Mutating a minibinder against a RES domain protein

A tryptophan in a loop, with aspartates and a leucine close by, marks this site on a RES domain-containing protein from Rhodocyclales. The binder is helical and 85 residues long. Every structure and outcome here is computed, with nothing measured in a laboratory.

Target sequence: MAILWRLAQDWIDLDTGALLCAAEDFSCAGNGAAMIGGRWNSVGVAVIYLADSLALAQLEKRVHAPHRAPLGMVAVEVTLPSTLLSAATAVDVPEHWNVDNVDWSVGRTPTQAIGDAWLAAGASLLLRVPSVVVPVGWNYVLNPAHPDARKLRTRRIDYRPDPRLW

Starting binder: MKALVDKLDATKDKKQKSLILQIILDEVIFAGVDLGDDRDDLLYRIVKNLKKFRAKGPQEELIDKYLDDLEEEFPDFDFNFDDDF

Folding the sequences together gives this model.
């Protein structure tokens, strides 16, 4: 068994206070990525971003939230068969892939094009991608529509980031 | 971001409206998305939608935290509209 990590929030019905989607529920996750896109996905398709450690997940969140801690974060422990992790599609990235090369006039970045192609192929549950924040660590993009998604187990971890991180 | 705020305004289902609004707030407050030349219009529309939930719902504390974070992020914007609820 292997472990991957995500920092996420619950989505709440602002009218009633009821849960719309719990942070650990991958059947309804990926709405943010679908609505706004991510480094490795274009707008329109739900994907889930994972890190190979909770420390890396925290650093990724800190970089994405530059001025203050997001509200209501929880840590999600994702347990999966090691064979699924080993079967991840590995990205072969060009030199300088992590520079600001976004050209919104063409609708997507080179990393978004790579992720979109992987999603369309449907060949693996996971795409293994390099981390800009920690170059020796790995992030993963998970396709929640892949048949092997049912082999995942998720667990919420009570986690409150140290406020000195912001 | 304009397109997502347009979608927020066009959405009538309160559950979906809640989801869209929270995604917008996450991007505007925490990710620091540049609102560009449409900033004041987009902020007005976001805050108006958020205040409608505050006036009607039991999640007042969470909504007030979002409003406080918006005021901290945009200290020069007037959050006190004449149409206060």
């Amino acid at each position: 068994m292997a472990i991957l990590w995500r920092l996420a929030q619950d989505w709440i019905d602002l009218d009633t206070g009821a849960l719309l989607c719990a942070a650990e529920d991958f059947s309804c996750a990926g709405n943010g990525a679908a609505m706004i896109g991510g480094r490795w996905n274009s707008v329109g398709v739900a994907v889930i971003y994972l890190a190979d450690s909770l420390a890396l997940a925290q650093l990724e969140k800190r970089v994405h939230a530059p001025h203050r801690a997001p509200l209501g974060m929880v840590a999600v422990e994702v347990t999966l068969p090691s064979t699924l992790l080993s079967a991840a599609t590995a990205v072969d990235v060009p030199e300088h892939w992590n520079v600001d090369n976004v050209d919104w006039s063409v609708g997507r970045t080179p990393t978004q094009a790579i992720g979109d192609a992987w999603l369309a192929a449907g060949a693996s549950l996971l795409l293994r991608v390099p981390s800009v924040v920690v170059p020796v660590g790995w992030n993963y993009v998970l396709n929640p529509a892949h048949p092997d998604a049912r082999k995942l187990r998720t667990r919420r971890i009570d986690y409150r980031p140290d406020p000195r991180l912001w | 971001m304009k397109a997502l705020v347009d979608k927020l305004d066009a959405t009538k289902d309160k559950k979906q409206k809640s989801l869209i609004l929270q995604i917008i707030l996450d991007e505007v407050i925490f990710a620091g998305v540049d609102l560009g030349d449409d900033r004041d219009d987009l902020l007005y529309r976001i805050v108006k939608n958020l205040k409608k939930f505050r006036a009607k719902g039991p999640q007042e504390e969470l909504i007030d935290k979002y409003l406080d974070d918006l005021e901290e992020e945009f200290p020069d914007f007037d959050f006190n509209f004449d149409d206060d609820f």

The binder's second helix lies across the target's Trp11, Leu14 and Met35, while its fourth helix meets the target's Arg68. Each candidate mutates the current lead, initially the starting binder, and is compared with it.

In the binder's second helix, Ser18 touches the target's Asp13 and hydrogen-bonds to the backbone of its Leu14. Is Ser18Val an improvement on the current lead?

Prediction: No, a large step backward. Valine touches both residues and the target's Leu20, but has no hydroxyl, and the lost hydrogen bond is the likely cost.

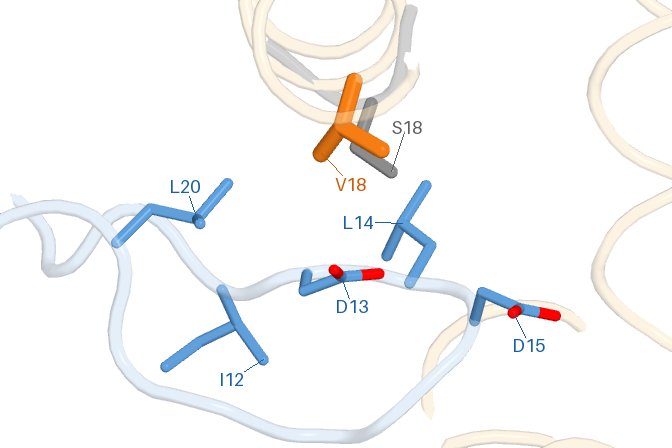
Ser18Val near the target's Asp13, Leu14 and Leu20, with the old side chain gray, the new one orange and target residues blue. Only one of the repeated predictions is pictured each time, with dashes for its possible hydrogen bonds; the text counts only contacts that most of the models share.

Claim: Ser18Ile, replacing the same hydrogen-bonding serine, improves predicted binding. Agree or disagree?

Prediction: Disagree; it is far worse. Isoleucine touches the target's Asp13 and Leu14 without the bond, and the binder's Gln22 loses its own to the target's Ile12 backbone. This spot seems to need something small and polar.

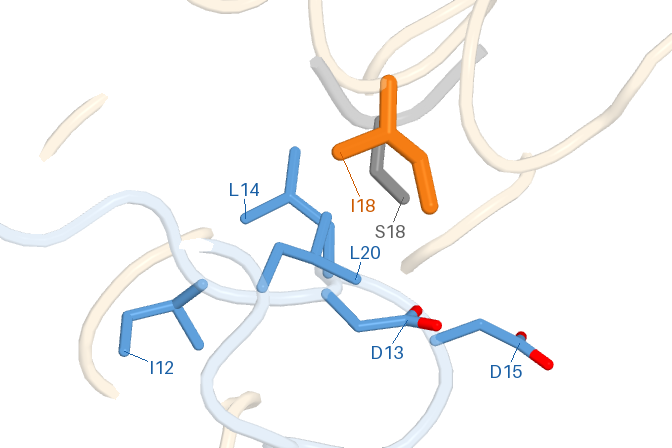
Ser18Ile beside the target's Asp13 and Leu14.

I only have budget for predicted gains. Does Pro58Ala, at a binder loop residue resting against the target's Thr16, qualify?

Prediction: It qualifies, and joins the current lead. Alanine keeps that contact, and the binder's Lys56 gains a salt bridge to the target's Asp15. Removing the rigid proline may let the loop settle closer.

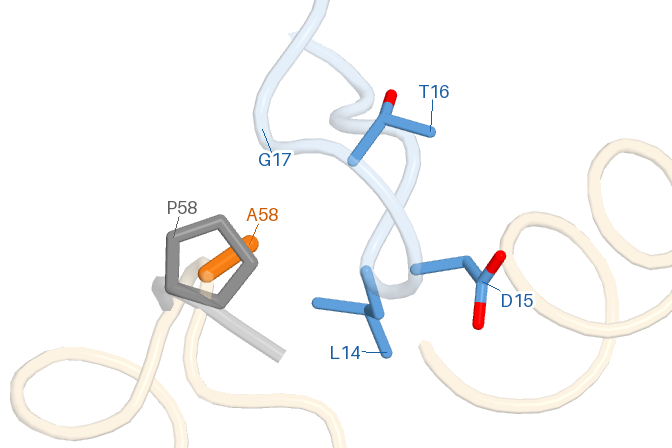
Pro58Ala beside the target's Asp15 and Thr16.

The binder's Gln16 grazes the target's Met35, its Leu19 meets Trp11, Asn31 and Met35, its Phe53 meets Leu14 and Asp15, and its Asp69 meets Arg68. Would you call Gln16Asn, Leu19Arg, Phe53Leu and Asp69Pro together a gain or a loss?

Prediction: Seemingly a large loss. Asn16 has no lasting contact and Arg19 leaves the target's Asn31. A charge against a greasy patch or a proline in the fourth helix could be responsible, but neither is tested alone.

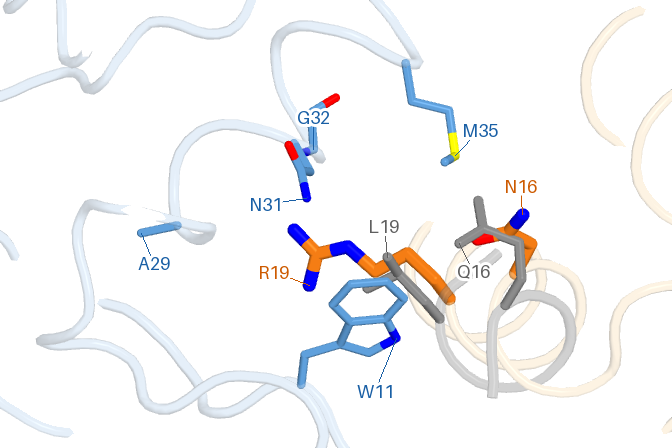
Leu19Arg and Gln16Asn near the target's Trp11, Asn31 and Met35.

The binder's Ile20 touches the target's Met35, its Asp26 brushes Gln9 and Trp11, and its Asp69 meets Arg68, while its Val47 has no steady partner. Do Ile20Asp, Asp26His, Val47Ala and Asp69Leu improve on the current lead?

Prediction: No, they are on par. His26 hydrogen-bonds to the target's Gln9, Leu69 turns to its Leu71, and Asp20 stays against its Met35. Gains and losses may cancel.

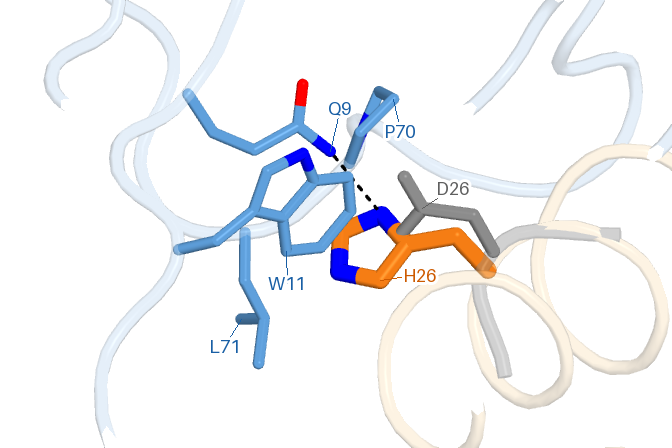
Asp26His near the target's Gln9 and Trp11.

Claim: Glu72Leu, replacing a fourth-helix glutamate that pairs with the target's Arg68, improves predicted binding. Agree or disagree?

Prediction: Disagree; it is about equal. Leucine only grazes the arginine, so this salt bridge appears dispensable.

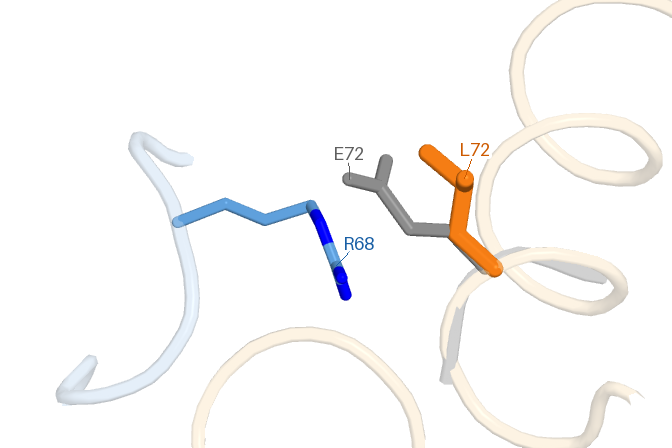
Glu72Leu beside the target's Arg68.

The binder's Glu27, in the second helix, leans against the target's Ile36. With budget only for predicted gains, does Glu27Lys qualify?

Prediction: It doesn't; binding goes down. Lysine keeps the same contact, so the contacts leave this unexplained.

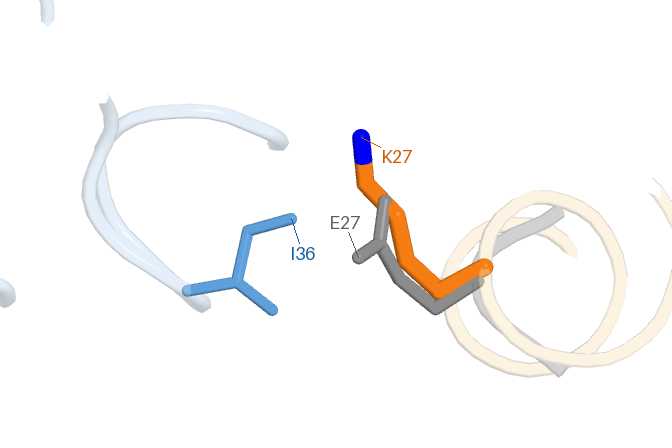
Glu27Lys beside the target's Ile36.

The binder's Leu19 meets the target's Trp11, Asn31 and Met35, its Phe53 meets Leu14 and Asp15, and its Lys56 and Glu72 pair with Asp15 and Arg68 respectively. Are Leu19Phe, Phe53Met, Lys56Arg and Glu72Met a gain or a loss, in your view?

Prediction: A heavy loss, it seems. Phe19 and Arg56 keep their partners, Met53 leaves the target's Asp15, and Met72 forms no salt bridge. Crowding at position 19 is possible, but no single mutation can be blamed.

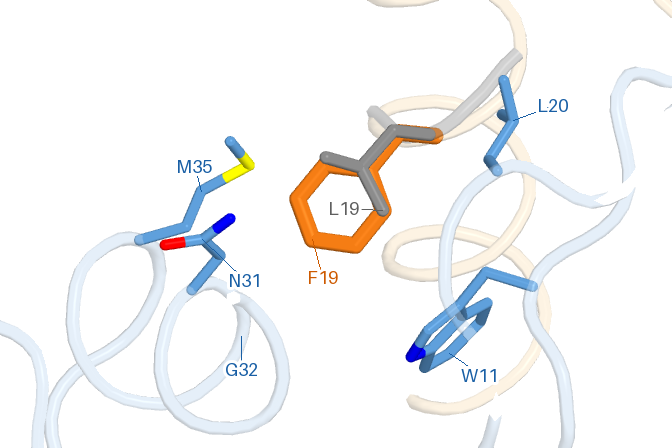
Leu19Phe among the target's Trp11, Asn31 and Met35.

In the second helix, the binder's Gln22 touches the target's Trp11, Ile12 and Leu14 and hydrogen-bonds to the Ile12 backbone. Is Gln22Asp an improvement?

Prediction: No, a long step backward. Aspartate retains the bond and the Trp11 contact but no longer reaches Leu14. It is probably too short, and its charge may sit poorly by an acidic loop.

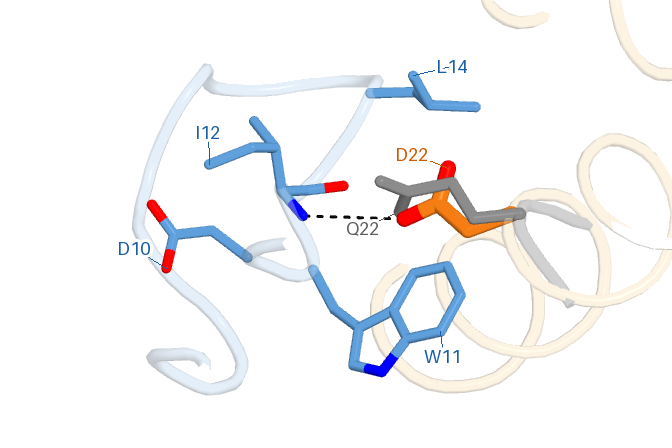
Gln22Asp near the target's Trp11, Ile12 and Leu14.

Claim: Lys15Tyr, where the binder's second helix lies against the target's Leu20, improves predicted binding. Agree or disagree?

Prediction: Disagree; it is much worse. Tyrosine still touches Leu20, but the binder's Lys14 loses the target's Asp15. Positive charge may matter near these target aspartates.

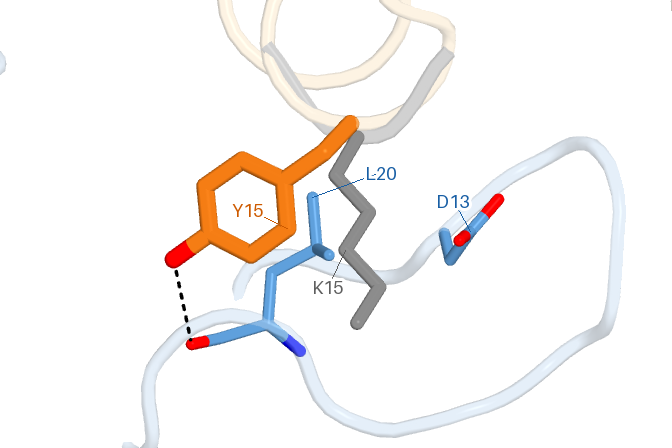
Lys15Tyr near the target's Asp13 and Leu20.

My budget covers only predicted gains. Does Ile29Phe, at a second-helix residue touching the target's Arg68, qualify?

Prediction: It doesn't; binding falls. The ring keeps that contact and new backbone hydrogen bonds form nearby, but the binder's Phe30 loses Arg68 and its Leu19 loses the target's Met35. The extra bulk may shift the helix.

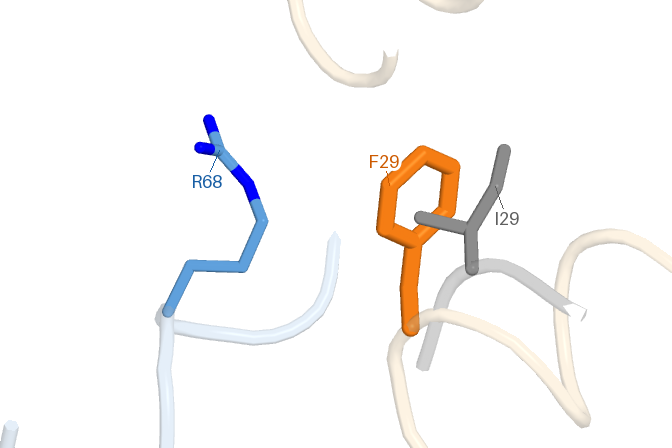
Ile29Phe beside the target's Arg68.

The binder's Asp26 brushes the target's Gln9 and Trp11, its Ala31 brushes His64 and Pro66, its Phe53 meets Leu14 and Asp15, and its Ala58 meets Thr16. Would you kindly judge Asp26Ser, Ala31Met, Phe53Tyr and Ala58Tyr a gain or a loss?

Prediction: Apparently a loss. Met31 settles against the target's His64 and Tyr58 adds its Asp15, while the binder's Lys14 loses that aspartate. The contacts single out no cause.

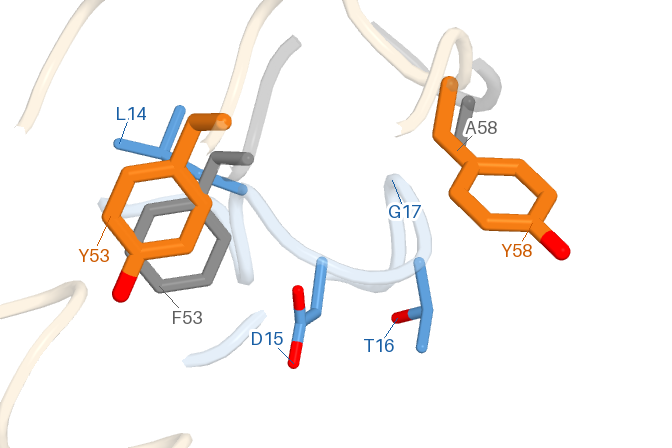
Ala58Tyr and Phe53Tyr near the target's Leu14, Asp15 and Thr16.

Is Glu27Gly, removing the binder side chain that leans on the target's Ile36, an improvement on the current lead?

Prediction: No, a step backward. Glycine hardly reaches Ile36 and may loosen the helix. Since lysine also fares worse, glutamate's charge may contribute, though no charged partner is evident.

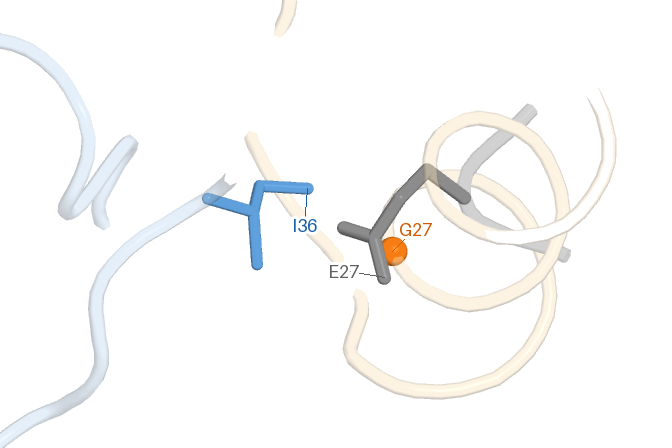
Glu27Gly beside the target's Ile36.

The binder's Phe30, in the second helix, lies along the target's loop from Arg68 to Leu71. Claim: Phe30Trp improves predicted binding. Agree or disagree?

Prediction: Disagree; the two are about equal. Tryptophan trades the target's Ala69 for its Ala65, suggesting room for either ring.

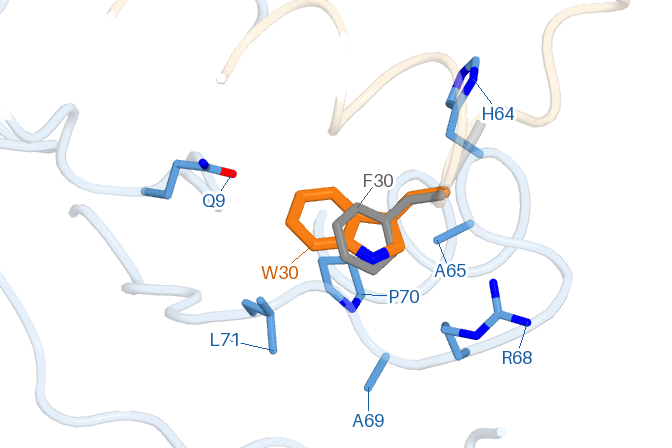
Phe30Trp near the target's Ala65, Arg68, Pro70 and Leu71.

The binder's Ile23 meets the target's Trp11, Asn31, Gly32 and Met35, its Asp26 brushes Gln9 and Trp11, its Lys65 grazes Leu71, and its Asp69 meets Arg68. On a budget for predicted gains, do Ile23Val, Asp26Asn, Lys65Ala and Asp69Phe qualify?

Prediction: They qualify, and all enter the current lead. Val23 gives up the target's Asn31, Asn26 hydrogen-bonds to its Gln9, and Phe69 spans its Arg68 and Leu71. The binder's Ile29 also gains a backbone hydrogen bond to Arg68. The added bonds and aromatic contact may help, but credit belongs to the set.

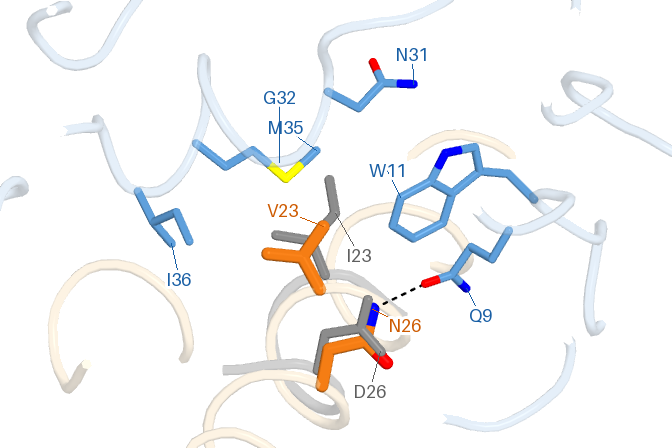
Ile23Val and Asp26Asn near the target's Gln9, Trp11 and Met35.

Would you call Lys15Asp, at the binder lysine touching the target's Leu20, a gain or a loss?

Prediction: Seemingly a loss. Aspartate keeps that contact but sits near the like-charged Asp13 of the target. Together with the tyrosine result, this suggests a preference for positive charge.

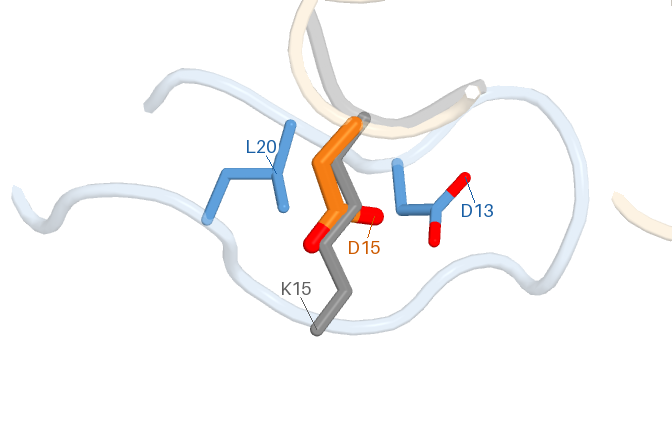
Lys15Asp near the target's Asp13 and Leu20.

The binder's Lys56, in the third helix, forms a salt bridge with the target's Asp15. Is Lys56Arg alone an improvement?

Prediction: No, it is on par. Arginine preserves the bridge, so either positive side chain seems to serve.

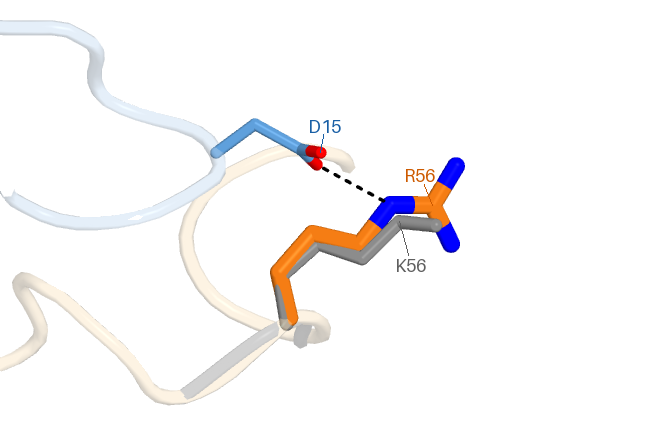
Lys56Arg beside the target's Asp15.

The binder's Leu4 touches the target's Met35, its Leu21 touches Leu14, its Gln22 meets Trp11, Leu14 and the Ile12 backbone, and its Glu73 bonds to His67 and Arg68. Claim: Leu4Val, Leu21Ser, Gln22Asn and Glu73Ile improve predicted binding. Agree or disagree?

Prediction: Disagree; they are far worse. Val4 and Asn22 keep their partners, but Ser21 scarcely reaches the target's Leu14 and Ile73 loses both polar bonds. Either loss could contribute.

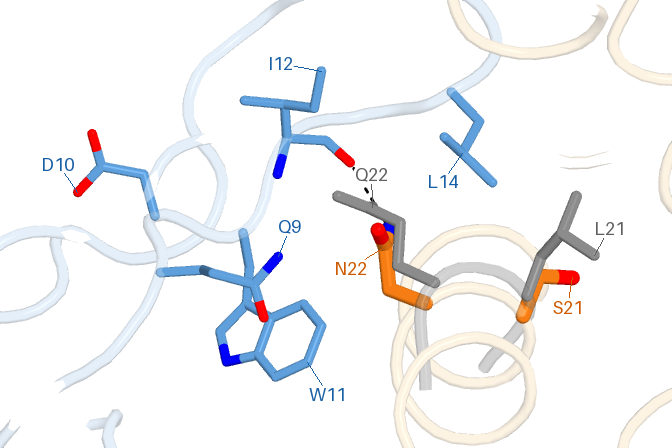
Gln22Asn and Leu21Ser near the target's Trp11, Ile12 and Leu14.

The best design overall carries Ile23Val, Asp26Asn, Pro58Ala, Lys65Ala and Asp69Phe. It is predicted to bind far better than the start, with a confidently modelled interface.

Final binder: MKALVDKLDATKDKKQKSLILQVILNEVIFAGVDLGDDRDDLLYRIVKNLKKFRAKGAQEELIDAYLDFLEEEFPDFDFNFDDDF

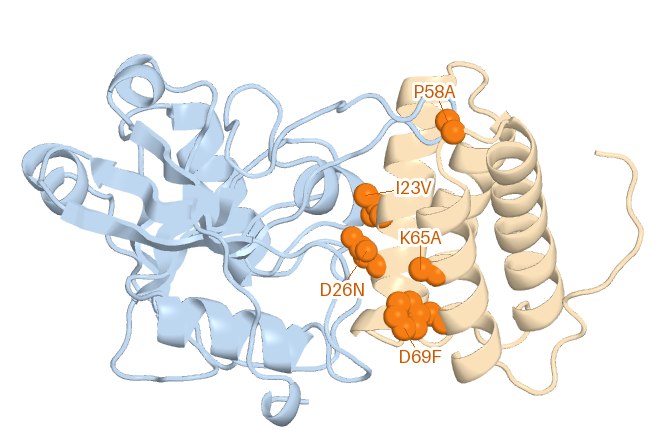
The final complex, with the target pale blue, the binder pale orange and the side chains changed from the start as orange spheres.

Against this target, the predictions favor a binder with a small polar Ser18 and a long neutral Gln22 bonding to the backbone of the target's Ile12 to Leu14 stretch. They favor positive charge at binder position 15, and accept lysine or arginine at 56, beside the target's aspartates. Ala58 is preferred to proline, Glu27 and Ile29 are best kept, and either phenylalanine or tryptophan suits position 30.

On evidence from grouped mutations only, they also favor aliphatic side chains at binder positions 19, 21 and 23 against the target's Trp11, Leu14 and Met35, with Asn26 facing its Gln9 and Phe69 over its Arg68 and Leu71. In the binder, they argue against branched hydrophobic residues at 18, aspartate at 15 or 22, tyrosine at 15, lysine or glycine at 27, and phenylalanine at 29.